# Shaping a nanobody against a LytTR family regulator

Our starting design is a 117-residue nanobody, modelled with its three CDR loops against helices, strands and a loop of a LytTR family transcriptional regulator from the Chryseobacterium group.

The target: MINHEDIKLNLDEIFRINTMKDYIIIYTVTRKLIVHQTMKSIMEKINLENFIRVHNSHIISLNHLQSVGKNSIVVANERIPVSEKYKAFLTEFIDRFK

The starting nanobody: QVQLVESGGGLVQSGDSLRLSCTASGRNISSFWMGWYRQAPGKRRELVADIDTASRIAYADSVKGRFTISRDNTKDTVYLQMNSLKPEDTAVYYCNARDLLEATEYWGKGTQVTVSS

Numbering is sequential along each chain, rather than by an antibody scheme. Every structure and verdict here comes from computation, with no affinity measured.

In CDR1, W33 lies against the target's helical E92, F93 and R96. In CDR2, D50 and D52 form salt bridges with that arginine. From CDR3, R98 pairs with target E92, while L100 and L101 meet hydrophobic side chains and hydrogen-bond through their backbones to target R53. We compare each mutant with the best design so far, the parent.

## 1. Positions 50 and 99

We begin with D to Q at position 50 in CDR2 and D to Y at position 99 in CDR3. The mutant is expected to be a much weaker binder, and cannot be placed reliably. Neutral glutamine cannot keep D50's salt bridge to target R96, while D99 only grazes target F89. The lost charge is a plausible cause, but the replacements are not separated.

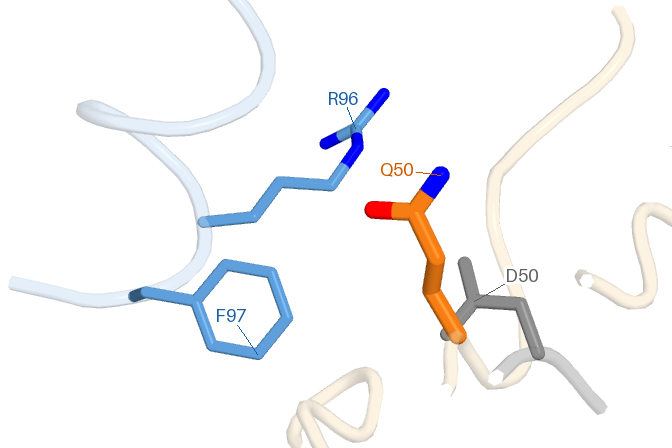
D to Q at position 50 near target R96 and F97, with the old side chain gray, the new one orange and target residues blue. These views use one predicted model apiece and draw its polar contacts as dashes; only those that persist from model to model count as bonds in the text.

## 2. Position 53

With T to F at position 53 in CDR2, we expect a weaker binder. Threonine hydrogen-bonds to the backbone of target E49. The ring touches target E49, N50 and L62 but cannot make that bond, so the extra surface seems a poor exchange.

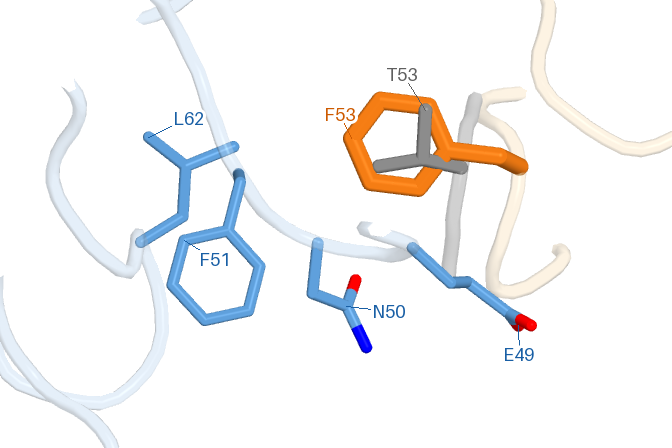
T to F at position 53, with target E49, N50, F51 and L62.

## 3. Positions 31 and 53

Now take S to P at position 31 in CDR1 and T to V at position 53. The prediction is a weaker binder. Neither residue at 31 holds a steady contact. Valine keeps threonine's shape and its contact with target E49, but loses the hydrogen bond. The missing hydroxyl may matter, though proline could also disturb CDR1.

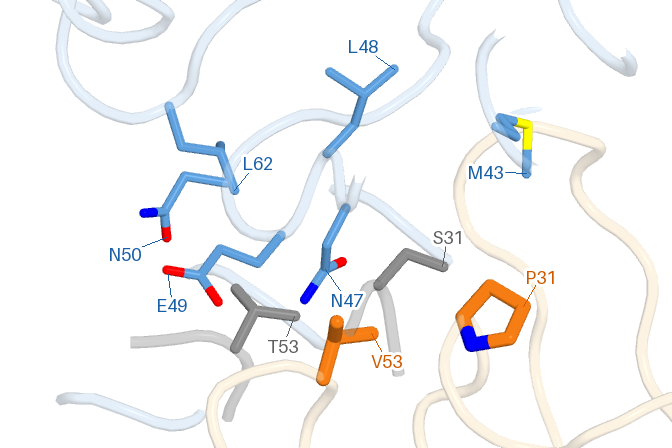
S to P at position 31 and T to V at position 53, near target N47, L48, E49 and N50.

## 4. Positions 31 and 102

S to N at position 31, with E to D at position 102 in CDR3, is expected to give a stronger binder. Where serine makes no lasting contact, asparagine hydrogen-bonds to the backbone of target L48, N50 and F51. Position 102 stays peripheral. The binder's W33 gains target F89 and F97, although D52 loses its salt bridge and T53 its hydrogen bond. The amide is the likelier contributor, but it is not tested alone. Both replacements enter the parent.

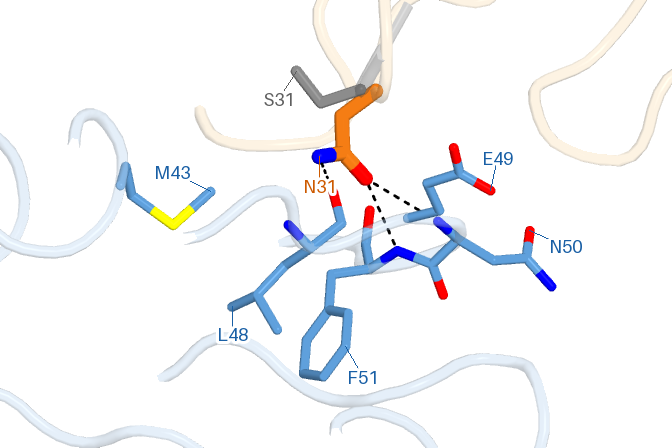
S to N at position 31, with target L48, N50 and F51.

## 5. Positions 100 and 102

In CDR3 we make L to F at position 100 and D to T at position 102. A much weaker binder is predicted, with no dependable placement. The parent's L100 nestles among target I52, F89 and F93, where a rigid ring may not fit. Threonine also removes a negative charge near target R53, so either replacement could be responsible.

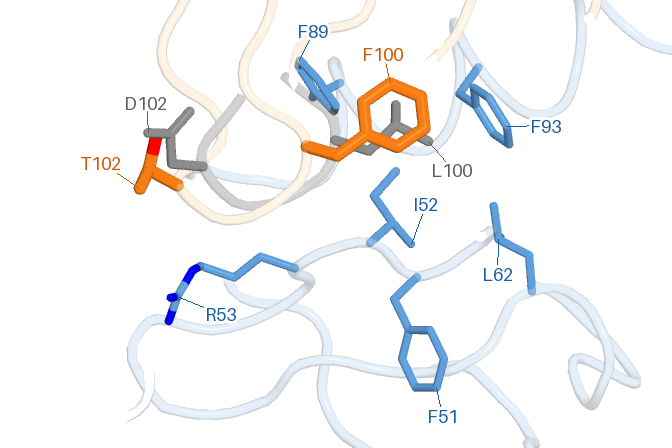
L to F at position 100 and D to T at position 102, with target I52, R53, F89 and F93.

## 6. Position 56

R to M at position 56 in CDR2 yields what is expected to be a much weaker binder. Arginine lies against target F97 and hydrogen-bonds to its backbone. Methionine hardly reaches that residue, suggesting that a long side chain needs a polar tip here.

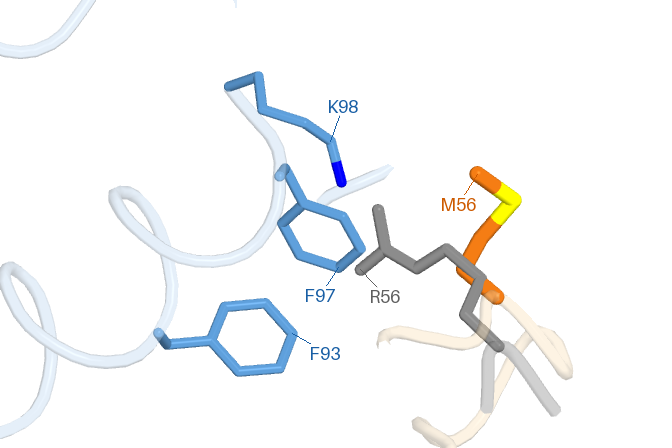
R to M at position 56, with target F93, F97 and K98.

## 7. Position 33

For W to L at position 33 in CDR1, the expectation is a much weaker binder whose position on the target is uncertain. Tryptophan spans target F89, E92, F93, R96 and F97. Leucine is hydrophobic too, but probably too small to cover this aromatic face of the helix.

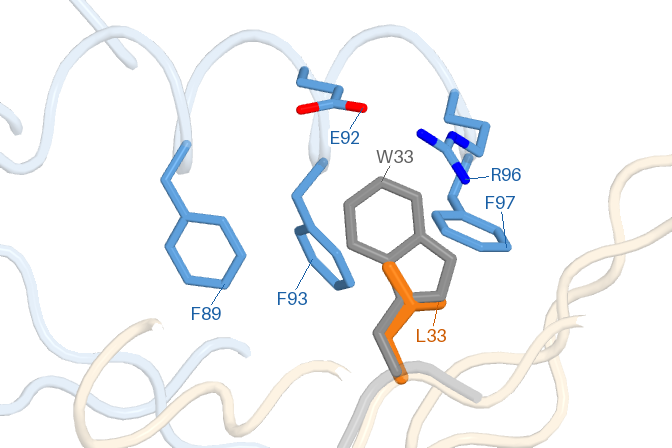
W to L at position 33, with target F89, E92, F93, R96 and F97.

## 8. Position 30

Next comes S to V at position 30 in CDR1, which is expected to be a stronger binder. Serine's hydrogen bond to target N47 gives way to valine resting against N47 and E49. The binder's N31 loses two backbone partners, so the gain may come from covering the loop more snugly. V30 is carried forward.

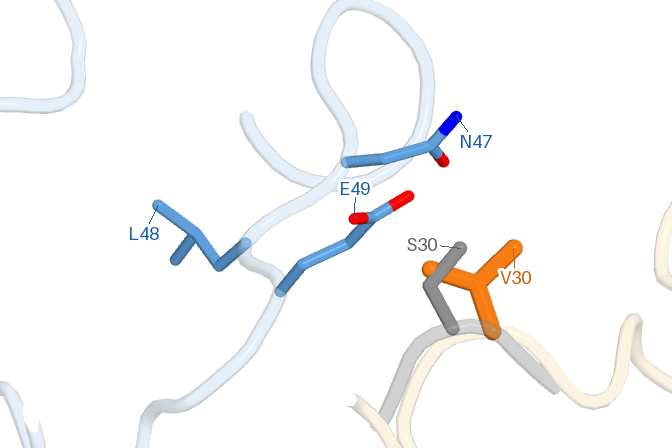
S to V at position 30, with target N47, L48 and E49.

## 9. Position 57

I to Y at position 57 in CDR2 leaves predicted binding about the same. Both side chains only brush target F97, so the ring apparently finds little to do. The binder's N31 regains its two backbone partners without a net benefit, and the parent keeps isoleucine.

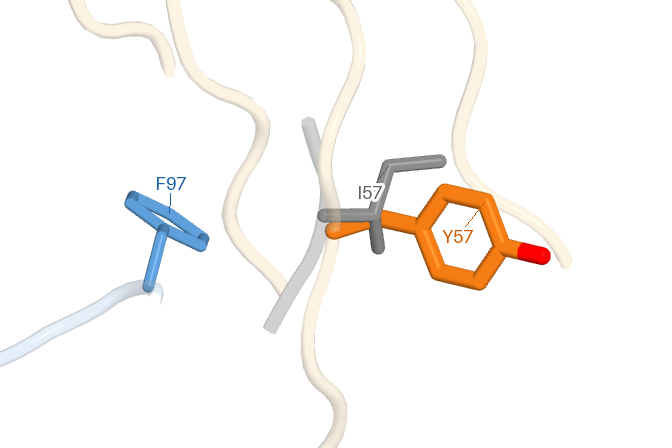
I to Y at position 57, beside target F97.

## 10. Position 102

Reversing a charge, D to R at position 102, gives a much weaker binder in the prediction. Aspartate sits loosely near target R53 and Y86. Arginine reaches target M43 instead, and the binder's A103 loses target F89. Repulsion from R53 is possible, but the contacts do not establish it.

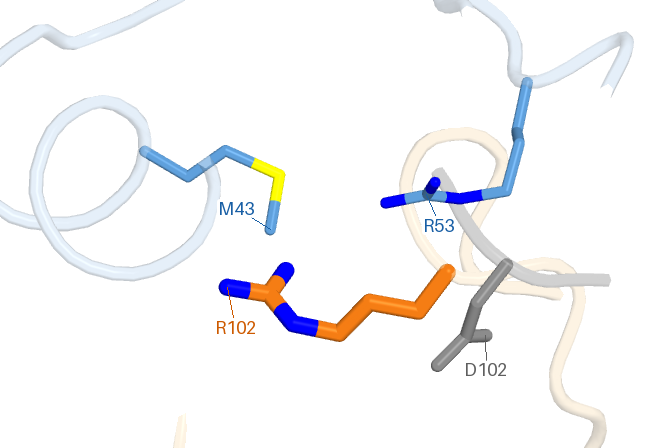
D to R at position 102, with target M43 and R53.

## 11. Position 53

With T to N at position 53, the mutant is expected to be a stronger binder. In this parent, threonine merely skims target N50. Asparagine hydrogen-bonds to target N47 and the backbone of L48, and its own backbone also bonds to N47. The binder's N31 adds bonds to the backbone of target M43 and I46. Amides can both donate and accept hydrogen bonds, which seems to suit this loop. This mutant becomes the parent.

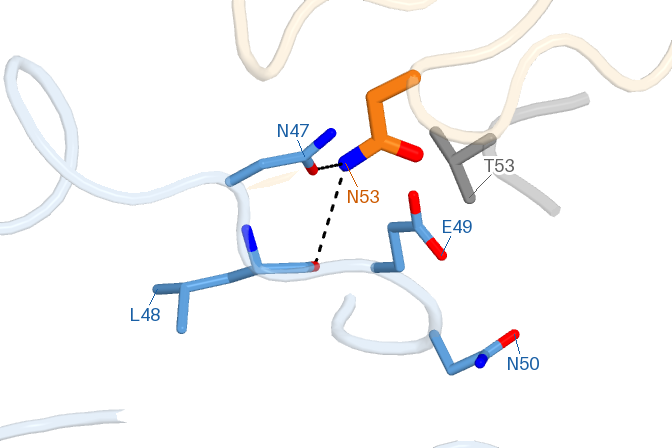
T to N at position 53, with target N47, L48, E49 and N50.

## 12. Position 28

Predicted binding is essentially unchanged by N to Q at position 28 in CDR1. Either amide sits at the fringe near target E44, and the extra length adds no contact. We keep asparagine.

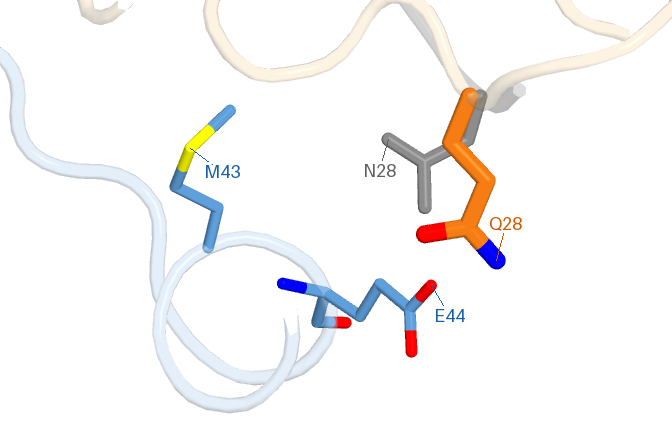
N to Q at position 28, near target M43 and E44.

## 13. Position 53

N to F at position 53 is expected to make a much weaker binder. The ring finds target N50, L62 and F93, but the hydrogen bonds to N47 and L48 disappear, along with those from the binder's N31 to target M43 and I46. Hydrophobic contact apparently cannot replace this network.

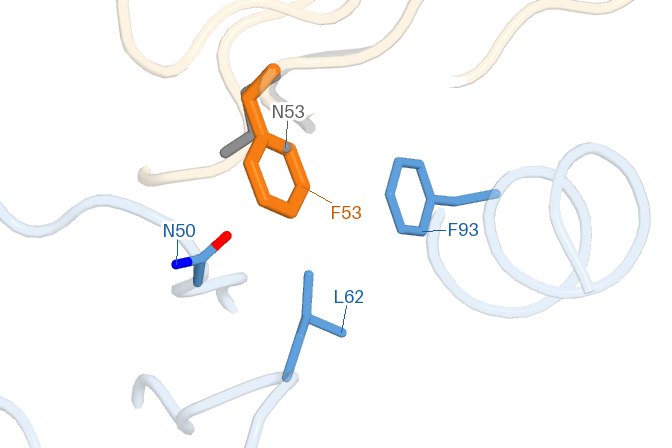
N to F at position 53, with the old binder laid onto the new pose near target N50, L62 and F93.

## 14. Positions 52 and 58

Within CDR2 we combine D to N at position 52 and A to L at position 58. Again we expect a much weaker binder. Position 52 keeps target F97 but loses F93, and leucine touches target R96 as alanine does. The binder's framework L47 loses R96, and its N31 and N53 each lose a hydrogen bond. Lost charge or added bulk could be shifting the fit.

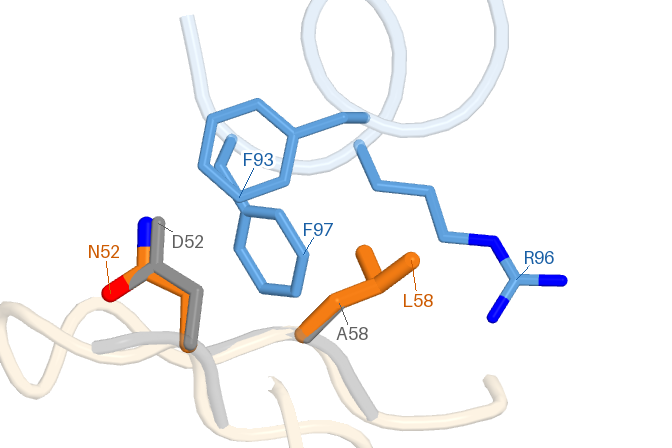
D to N at position 52 and A to L at position 58, with the old binder laid onto the new pose near target F93, R96 and F97.

## 15. Positions 28 and 100

N to D at position 28 and L to S at position 100 give a predicted much weaker binder, with no trustworthy arrangement. Small, polar serine probably cannot fill leucine's place against target I52 and F93. Aspartate also brings like charge near target E44, so the cause remains uncertain.

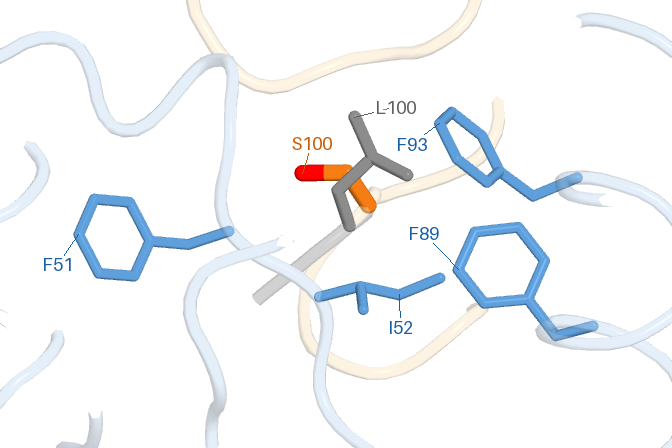
L to S at position 100, with target F51, I52, F89 and F93.

## 16. Position 103

After A to Y at position 103 in CDR3, a much weaker binder is expected, and the complex cannot be modelled convincingly. Alanine's methyl group tucks against target Y86 and F89, where there is probably no room for another ring.

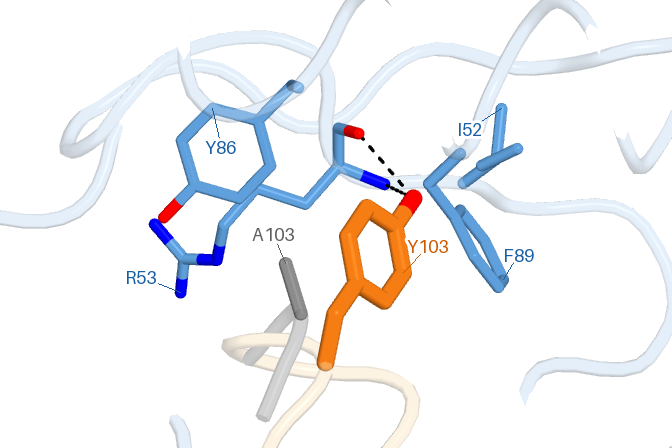
A to Y at position 103, with target I52, R53, Y86 and F89.

## 17. Positions 31 and 53

N to S at position 31 and N to T at position 53 restore two starting residues, and this mutant is expected to be a weaker binder. Serine has no steady contact and threonine only grazes target N50, so the pair's hydrogen bonds to target M43, I46, N47 and L48 are gone. This supports the two amides together, without dividing the credit.

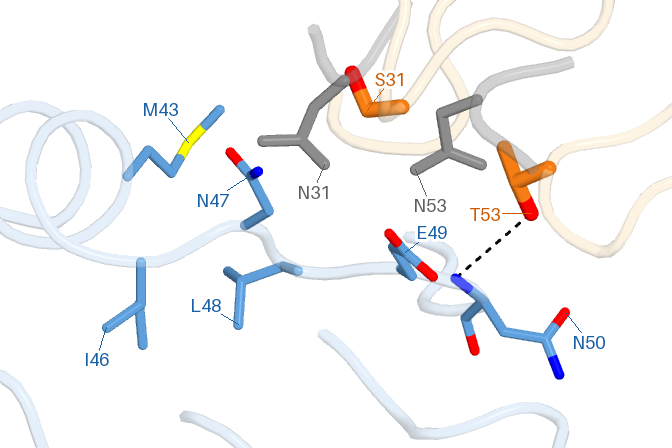
N to S at position 31 and N to T at position 53, with target M43, I46, N47 and L48.

## What this target wants

The best design is mutant 11, carrying V30, N31, N53 and D102. It is expected to be a much stronger binder than the starting nanobody.

Its sequence: QVQLVESGGGLVQSGDSLRLSCTASGRNIVNFWMGWYRQAPGKRRELVADIDNASRIAYADSVKGRFTISRDNTKDTVYLQMNSLKPEDTAVYYCNARDLLDATEYWGKGTQVTVSS

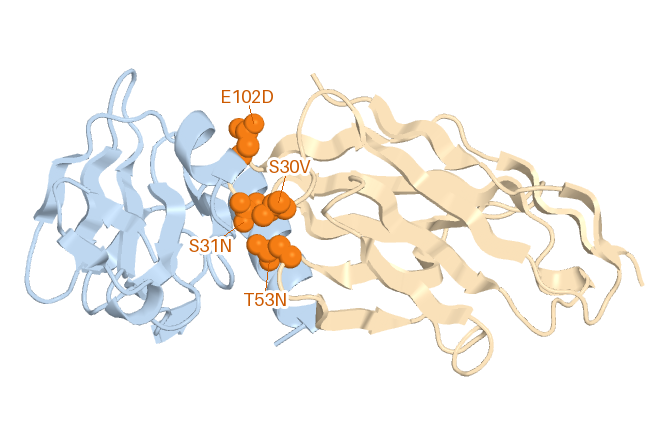
The final complex, with the target pale blue, the binder pale orange and side chains that differ from the start as orange spheres.

Along the target's stretch from M43 to E49, the predictions favor asparagines at binder positions 31 and 53 for hydrogen bonding, with valine beside them at 30. Against the helix from F89 to F97, they favor the broad ring of W33 and the polar-tipped R56. The best design also keeps salt bridges from binder D50 and R98 to target R96 and E92, respectively.

In CDR3, the favored design holds L100 and L101 against the target's hydrophobic strand residues, with a small alanine at 103. Support for leucine at 100 comes from paired replacements, and position 101 is never varied.

The predictions argue against phenylalanine at binder position 53, tyrosine at 103, arginine at 102, leucine at 33 and methionine at 56. Neutralizing D50 or D52 also looks risky, though neither is tested alone, while the replacements tried singly at the peripheral positions 28 and 57 make little difference.